Researcher: The target is a ketosteroid isomerase-like protein from Sphingomonadales: MSSLHQPHSTDEVLLREFVRCFVEDDPTSLLAMLSPDCEWTVMPTGERFDGLSEIAGLMDKVQQARTHSSEARLEIRDAFVGDGHLCIEFLHRGVIAAGFGGGASDVASGTIFEIDFCATALLRDGKIVRVREYFDHMQLTTPPGQRPRFFS

The starting minibinder is: MNEKLEKLRDELQEEFDNSSNYVLVIIYLRALKFVSDVEDDIDDPDISYDELLEEARKYFPNDPFVYEFVADAIERVYNES

Backbone model:
């Protein structure tokens, strides 16, 4: 007999909190979800942050960076659980407040950025033991609508 | 100490501190790591523009996007003299 009031699975509860932490910019609660030896990897660059201290340092810098962009937000595209993993797909969008770079890498103040992300989190014993983030950093300087299409 | 590397570090640190999004944070974190590794490996007070650019090319052999950010900063530092 099934019940309409069955509790959400533990993984689904963790997914909702994981999503909330990103959307509401809550690094304190996000860090509380991580195991002390969590590995956080930026897959496009291979940069890895091991353990709560290094990850907290990253989160502090990311939080600072969000104050330098007007209208910054995360738009969830999809979120799901499966096989001990959490997955979120989201768009990171904002407006560059201060220009940066120069020469080939020059980006002007007022430029809109839209960067597609996928983040996966491996669960063990109710904690996140591993996060992997996927994105294309070329999207930083490629305006929306000018991105390449491979089979056109 | 190496005055050009200190100027490069100062410029990249300012851009890191003023980064507007997560991807920029990651890019400049890698760029600052590059400067630190060069400082540790090369004790040359007069490293040339061409030498430093070649070190950056070796450090980022398969990431032309990050290389371009670092190369632009190197060029600015050497054009200030």
């Amino acid at each position: 007999m099934s019940s309409l009031h069955q509790p959400h699975s533990t993984d689904e509860v963790l997914l909702r909190e994981f999503v909330r932490c990103f959307v509401e910019d809550d690094p304190t609660s996000l860090l509380a979800m991580l195991s002390p030896d969590c590995e956080w990897t930026v897959m496009p660059t291979g940069e890895r942050f091991d353990g709560l201290s290094e990850i907290a340092g990253l989160m502090d810098k990311v939080q600072q960076a969000r104050t330098h962009s007007s209208e910054a937000r995360l738009e969830i595209r999809d979120a799901f659980v499966g096989d001990g993993h959490l997955c979120i797909e989201f768009l990171h969008r904002g407006v560059i407040a201060a220009g940066f770079g120069g020469g080939a890498s020059d980006v002007a103040s007022g430029t809109i950025f839209e960067i597609d992300f996928c983040a996966t989190a491996l669960l063990r014993d109710g904690k996140i033991v591993r996060v992997r983030e996927y994105f294309d950093h070329m999207q930083l300087t490629t305006p929306p609508g000018q991105r390449p299409r491979f089979f056109s | 100490m190496n005055e050009k590397l200190e100027k490069l570090r100062d410029e990249l640190q300012e851009e890191f501190d003023n980064s507007s999004n997560y991807v920029l944070v990651i890019i400049y974190l890698r760029a600052l790591k590059f400067v630190s590794d060069v400082e540790d490996d090369i004790d040359d007070p007069d490293i040339s523009y061409d030498e430093l650019l070649e070190e950056a090319r070796k450090y980022f052999p398969n990431d032309p996007f990050v290389y371009e950010f670092v190369a632009d900063a190197i060029e600015r530092v050497y054009n200030e003299s």

Modeller: All structures and binding changes here are computational predictions, not measurements.

Researcher: The first design gives the binder serine in place of Asn21, which rests against target Phe113, and glutamine in place of Glu68, which grazes target Ala104 and Ser105. Would switching to it improve our binder?

Modeller: No, it is a large predicted setback. No reliable binding arrangement emerges. Serine may be too short to reach target Phe113, but either mutation could be responsible. The starting design remains the parent sequence.

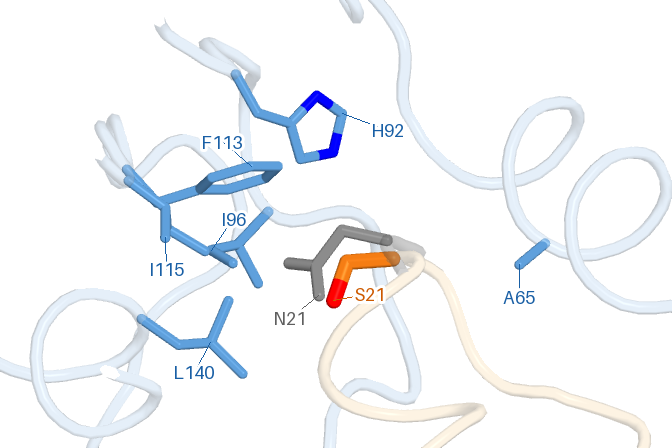
Serine in place of binder Asn21 near target Phe113 and Ile115, with the old side chain gray, the new one orange and target residues blue. These views use one predicted model apiece and draw its polar contacts as dashes; the text goes by what most predictions agree on, which may be fewer bonds.

Researcher: Next come threonine in place of Phe16, which lies against target Lys61, and asparagine in place of Asp63, which hydrogen-bonds to target His137. Do they make a better binder?

Modeller: No, a far worse one in the prediction, with no dependable placement on the target. Losing the aromatic surface, the negative charge or both may be the cause.

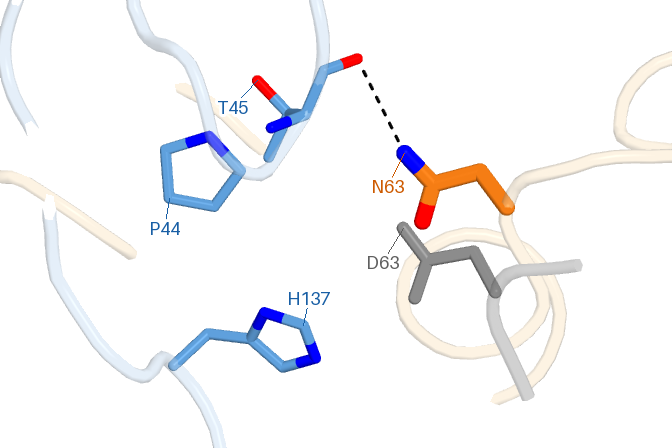
Asparagine in place of binder Asp63, with target Pro44, Thr45 and His137.

Researcher: Binder Asp17 forms a salt bridge with target Lys61 and a backbone hydrogen bond to target His68. With leucine in place of Asp17, is affinity lost or gained?

Modeller: Much predicted affinity is lost, and the complex becomes uncertain. This spot near the end of the first helix may suit a small polar side chain better than a greasy one.

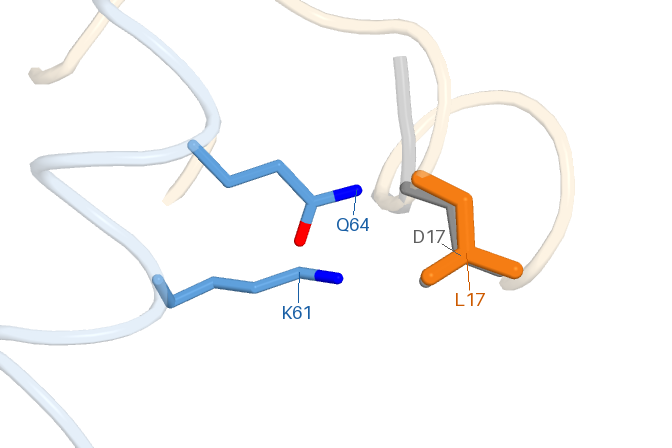
Leucine in place of binder Asp17, overlaid on the parent's pose, with target Lys61 and Gln64.

Researcher: Take arginine in place of Val25, which touches target Lys61, and leucine in place of Phe65, which covers target His137, Met138, Leu140 and Thr141. Does that design bind better?

Modeller: No, it is predicted to bind far worse, and its contacts cannot be assigned. Arginine might repel the target's lysine, while leucine would cover less of the helical patch than a ring does.

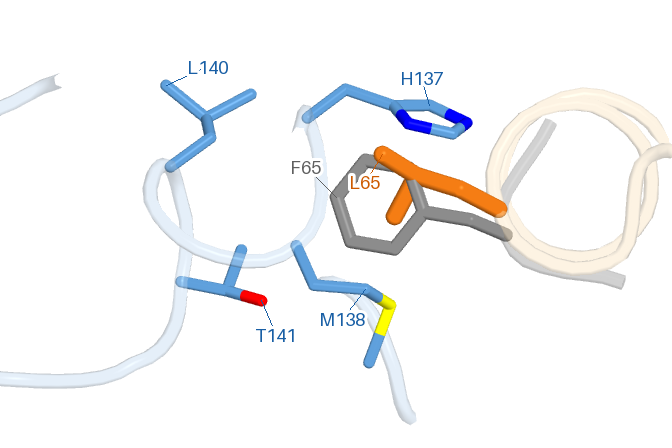
Leucine in place of binder Phe65, overlaid on the parent's pose, with target His137, Met138, Leu140 and Thr141.

Researcher: Consider phenylalanine in place of Ser19, whose backbone bonds to target His68, and valine in place of Leu24, which meets target Phe100 and Leu140. Does recognition improve?

Modeller: No, modelled recognition worsens greatly, leaving no trustworthy complex. A bulky ring could disturb the binder's short loop, and valine is less comfortable in a helix than leucine.

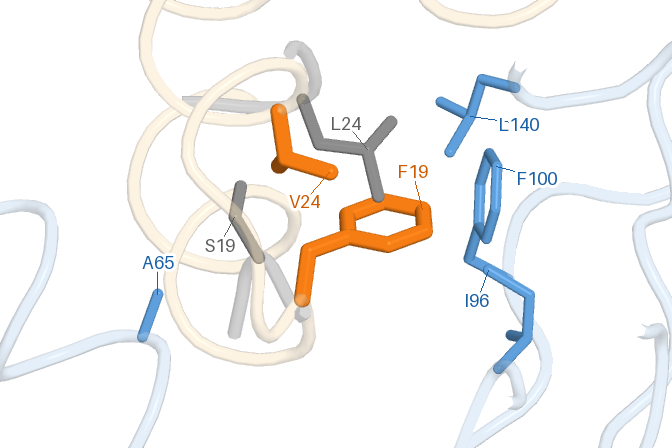
Phenylalanine and valine in place of binder Ser19 and Leu24, with target Ala65, Ile96, Phe100 and Leu140.

Researcher: Now we have asparagine in place of Phe65, on the target's His137 patch, and lysine in place of Asp72, which touches target Gly102 and hydrogen-bonds to Ser105. Does this outperform the parent sequence?

Modeller: No, it is expected to underperform badly, and where it would sit is unclear. A small amide probably replaces the ring's packing poorly, though the charge reversal may also contribute.

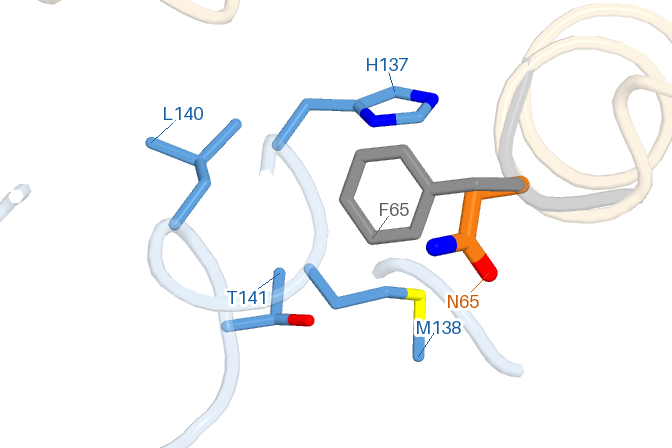
Asparagine in place of binder Phe65, overlaid on the parent's pose, with target His137, Met138, Leu140 and Thr141.

Researcher: Binder Tyr28 only brushes target Phe100 and Gly101. Would adopting leucine in place of Tyr28 be an improvement?

Modeller: No, a major computed setback, with no convincing fit to the target. Such light contacts don't explain it; perhaps the ring supports the binder's own fold.

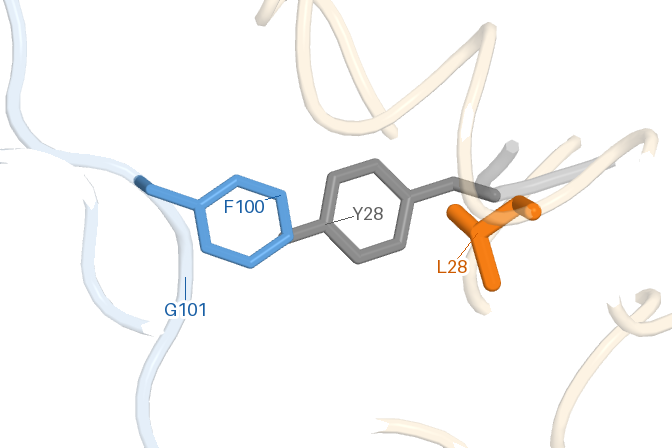
Leucine in place of binder Tyr28, with target Phe100 and Gly101.

Researcher: What about glutamine in place of Leu29, which leans on target Glu47 and Phe49, and threonine in place of Val66, which skims target His137? Is that a better binder?

Modeller: No, it is predicted to be about the same, so the parent sequence stays. Gln29 keeps target Phe49, and Thr66 grazes target Thr45. New hydrogen bonds elsewhere, including binder Tyr22 to target Trp40, bring no net benefit. Position 29 appears to tolerate a long polar side chain.

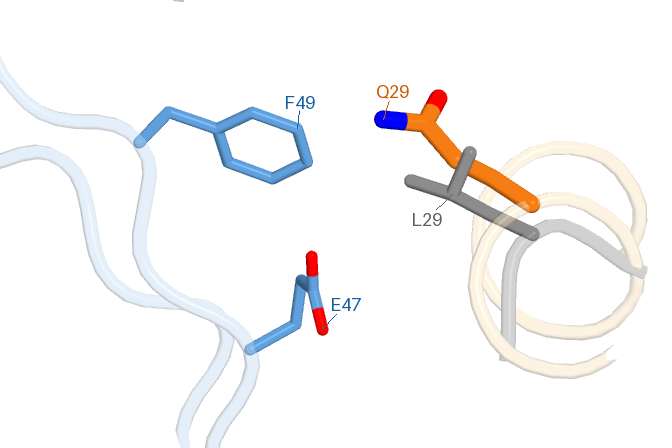
Glutamine in place of binder Leu29, with target Glu47 and Phe49.

Researcher: In the binder's loop, take alanine in place of Ser20, which contacts target His68, and glutamine in place of Asn21, which contacts target Phe113. Does binding go up?

Modeller: No, predicted binding falls steeply, and no reliable interface remains to inspect. Removing a hydroxyl or lengthening the amide may upset a closely fitted loop.

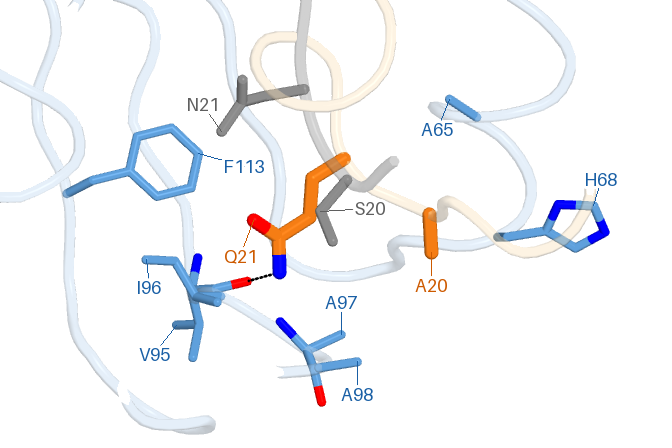
Alanine and glutamine in place of binder Ser20 and Asn21, with target His68, Val95, Ala97 and Phe113.

Researcher: Another design has arginine in place of Leu29, beside target Glu47 and Phe49, and glutamine in place of Arg30, which rests on target Thr45. Does it recognize the target better?

Modeller: Yes, predicted recognition improves, and this becomes the parent sequence. Arg29 forms a salt bridge with target Glu47 while keeping Phe49. Gln30 keeps target Thr45 and also hydrogen-bonds to Glu47. Giving that acid polar partners plausibly helps, though neither mutation can take sole credit. The gain comes despite binder Asp17 losing its salt bridge.

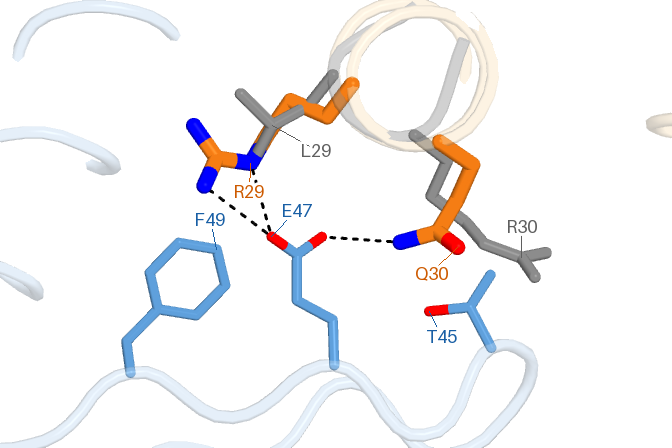
Arginine and glutamine in place of binder Leu29 and Arg30, with target Thr45, Glu47 and Phe49.

Researcher: Then take lysine in place of Arg29, the partner of target Glu47 and Phe49, and histidine in place of Asp63, the partner of target His137. Does this outperform the new parent sequence?

Modeller: No, it underperforms in the model. Lys29 retains both contacts, whereas His63 leaves target His137 and bonds to the backbone of target Pro44 and Thr45. That exchange may be the cost, although lysine could also be a poorer match than arginine.

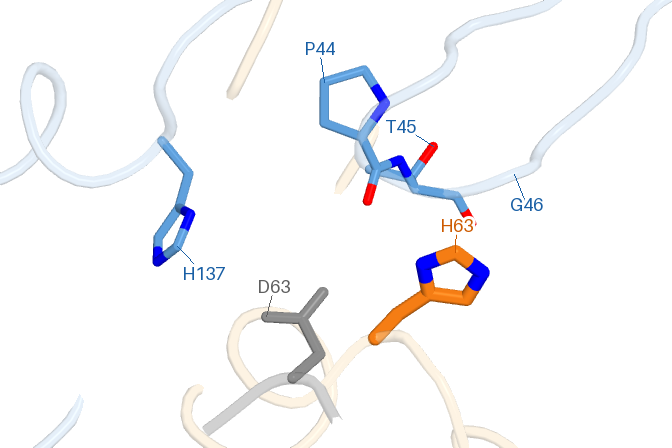
Histidine in place of binder Asp63, with target Pro44, Thr45 and His137.

Researcher: Binder Phe16 lies against target Lys61 and makes a backbone hydrogen bond to it. Does tyrosine in place of Phe16 beat the parent sequence at binding?

Modeller: Yes, it is predicted to outperform it, and is carried forward. Tyr16 makes the same contacts, so they don't explain the gain. Its hydroxyl may suit a partly exposed site while the ring preserves the packing.

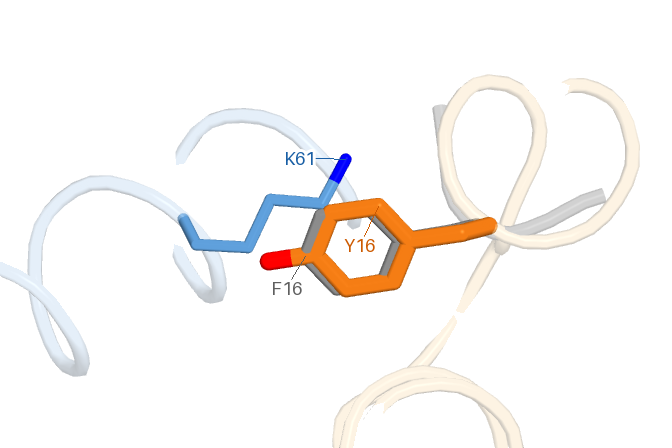
Tyrosine in place of binder Phe16, with target Lys61.

Researcher: Suppose we have aspartate in place of Tyr16, against target Lys61, and tyrosine in place of Phe65, against target His137, Met138 and Thr141. Would that swap improve our binder?

Modeller: No, it is a severe predicted setback, without a credible docked structure. Aspartate could pair with lysine but sacrifices the ring, and an added hydroxyl at 65 might crowd its patch. Their effects can't be separated.

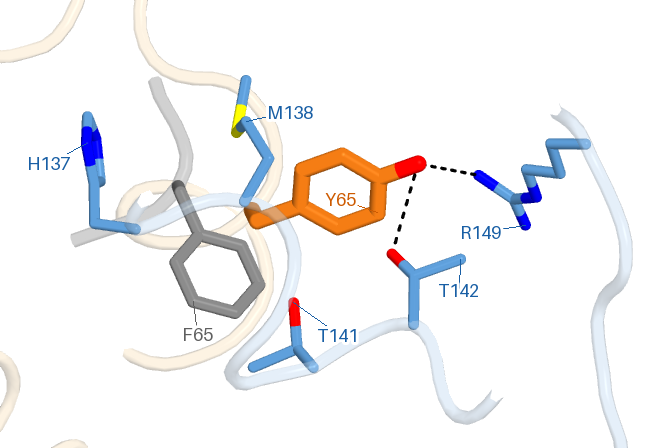
Tyrosine in place of binder Phe65, with target His137, Met138, Thr141 and Arg149.

Researcher: Binder Glu15 makes only glancing contact with target Phe100. Does glutamine in place of Glu15 make a better binder?

Modeller: No, the prediction is essentially no different, and the mutation isn't kept. Gln15 stays just as peripheral, suggesting its charge matters little. Hydrogen bonds appear from binder Asp17 and Arg76 without evident benefit.

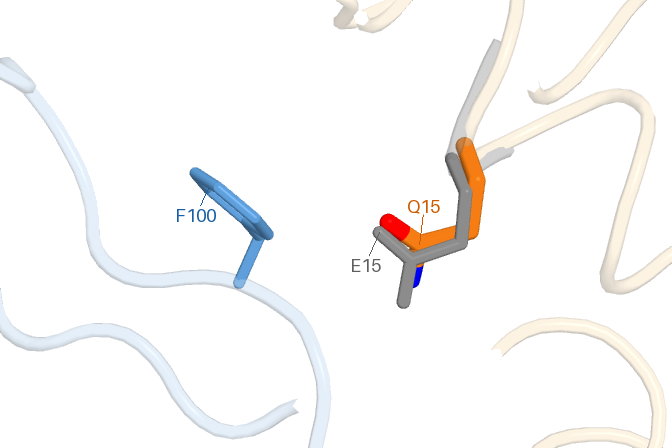
Glutamine in place of binder Glu15, with target Phe100.

Researcher: Next are glutamate in place of Leu24, which touches target Phe100 and Leu140, and leucine in place of Val66, which scarcely reaches target His137. Does this design lose or gain affinity?

Modeller: It gains predicted affinity and becomes the parent sequence. Glu24 keeps both contacts, presumably through its methylene groups, and Leu66 now sits against target His137. Binder Ser20 also gains hydrogen bonds to the backbone of target Val95 and Ala97. Leucine's longer reach may help, but the credit belongs to the pair.

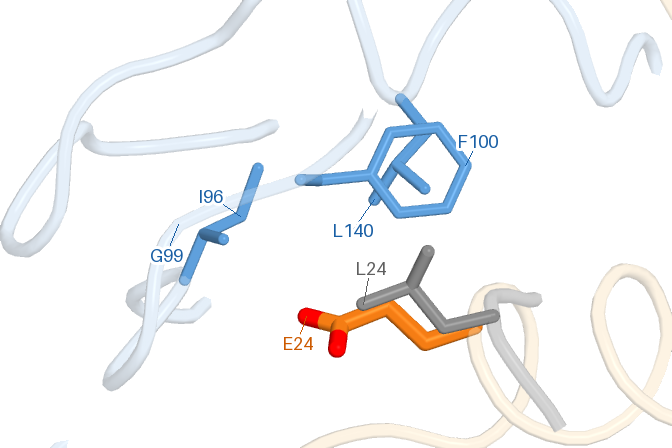
Glutamate in place of binder Leu24, with target Ile96, Phe100 and Leu140.

Researcher: Binder Tyr22 nestles among target Leu58, Val62, Phe117, Glu133 and Phe135, hydrogen-bonding to Glu133. Does isoleucine in place of Tyr22 make it bind better?

Modeller: No, it is modelled to bind worse. Ile22 retains only target Val62 and Phe117. The pocket likely needs the ring to fill it and the hydroxyl to satisfy its acid.

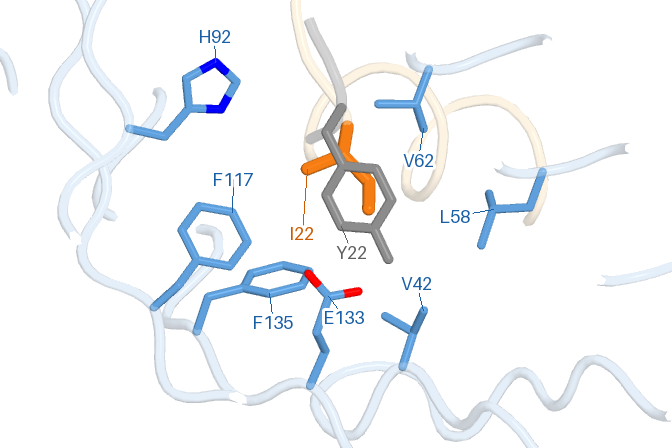
Isoleucine in place of binder Tyr22, with target Leu58, Val62, Phe117, Glu133 and Phe135.

Researcher: Binder Phe69 rests on target Phe100 and Gly101. Does lysine in place of Phe69 improve recognition?

Modeller: No, predicted recognition is about unchanged, so Phe69 stays. Lys69 still lies against target Phe100 and hydrogen-bonds to the Gly101 backbone. A long chain with a polar tip seems able to stand in for the ring along this target loop.

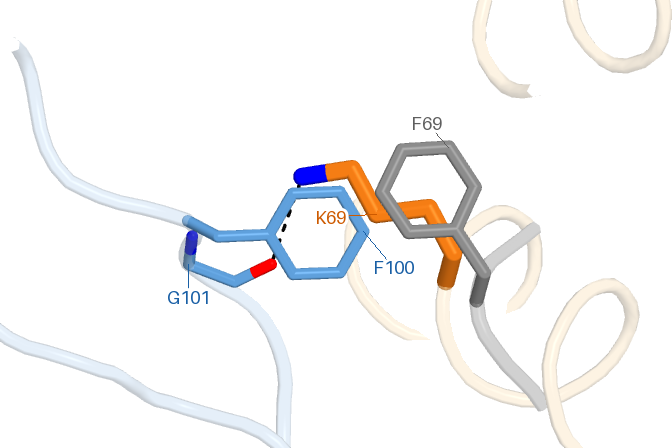
Lysine in place of binder Phe69, with target Phe100 and Gly101.

Researcher: Consider asparagine in place of Ser19, backbone-bonded to target His68, and leucine in place of Phe65, now touching target Phe100, His137, Met138 and Thr141. Does this outperform the parent sequence?

Modeller: No, it underperforms by a wide computed margin. Asn19 loses the hydrogen bond, and Leu65 keeps only target His137 and Met138. Both losses plausibly matter, consistent with the earlier designs altering these positions.

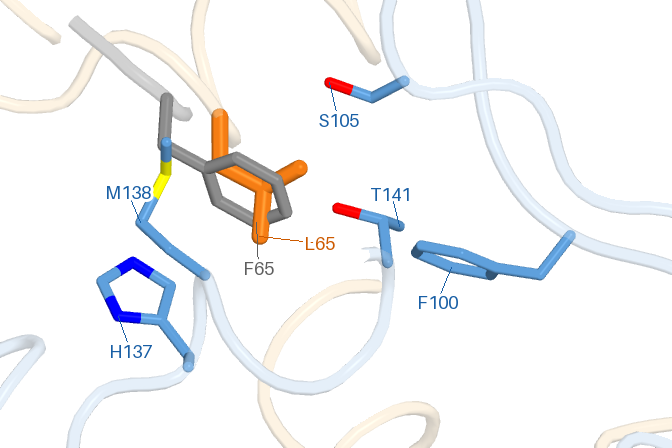
Leucine in place of binder Phe65, with target Phe100, His137, Met138 and Thr141.

Researcher: Take phenylalanine in place of Ser19, bonded to target His68, with methionine in place of Tyr22, in the pocket around target Glu133. Would replacing the parent sequence with this be an improvement?

Modeller: No, a large predicted setback. Phe19 keeps the backbone bond and adds packing against target Lys61, Gln64 and Ala65. Met22 loses target Leu58, Phe135 and the hydrogen bond to Glu133. An underfilled pocket is a likely cause, and hydrogen bonds lost at binder Tyr16 and Ser20 suggest the loop region also shifts.

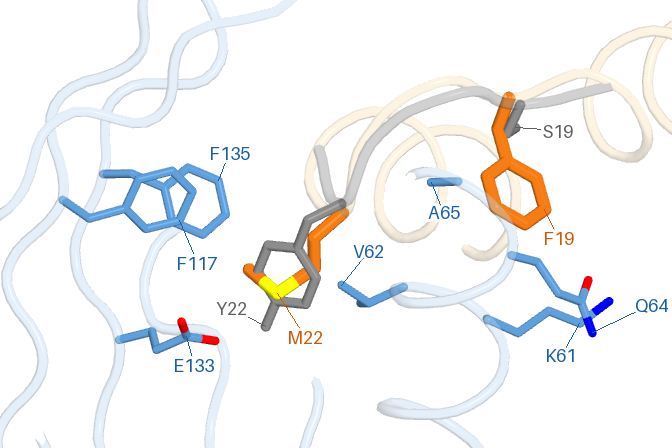
Phenylalanine and methionine in place of binder Ser19 and Tyr22, with target Lys61, Gln64, Phe117 and Glu133.

Researcher: Which design is best overall?

Modeller: The one with tyrosine in place of Phe16, glutamate in place of Leu24, arginine in place of Leu29, glutamine in place of Arg30 and leucine in place of Val66. It is predicted to bind far better than the start: MNEKLEKLRDELQEEYDNSSNYVEVIIYRQALKFVSDVEDDIDDPDISYDELLEEARKYFPNDPFLYEFVADAIERVYNES

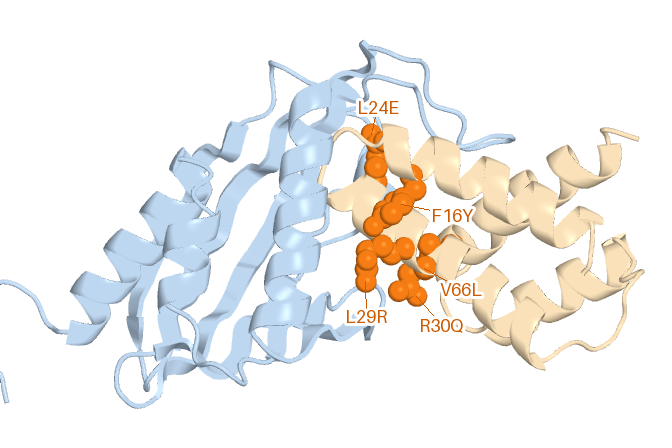
The whole final complex, with the target pale blue, the binder pale orange and side chains that differ from the start as orange spheres.

Researcher: What does this target want from a binder?

Modeller: The predictions favor tyrosine at binder position 22, filling a largely hydrophobic pocket and bonding to target Glu133. Beside it, binder Val23 makes broad nonpolar contacts, though no mutation tests it. They also favor phenylalanine at 65 on the target's His137 patch, flanked by Asp63 and Leu66, and a small polar loop of Ser19, Ser20 and Asn21 against target His68, Val95, Ala97 and Phe113. The evidence for those two groups comes entirely from paired mutations.

Around that core, predicted binding benefits from tyrosine at 16 against target Lys61, from Arg29 with Gln30 as partners for target Glu47, and from Glu24 together with Leu66. Binder position 15 tolerates glutamine, and 69 tolerates lysine.

The predictions argue against trading the rings at 22, 28 or 65 for aliphatic side chains, putting leucine at 17, or altering the loop at 19 to 21. Every design replacing Asp63 or Phe65 fares worse, even with a close chemical relative, and Tyr28 shows that a lightly contacting residue is not necessarily free to change.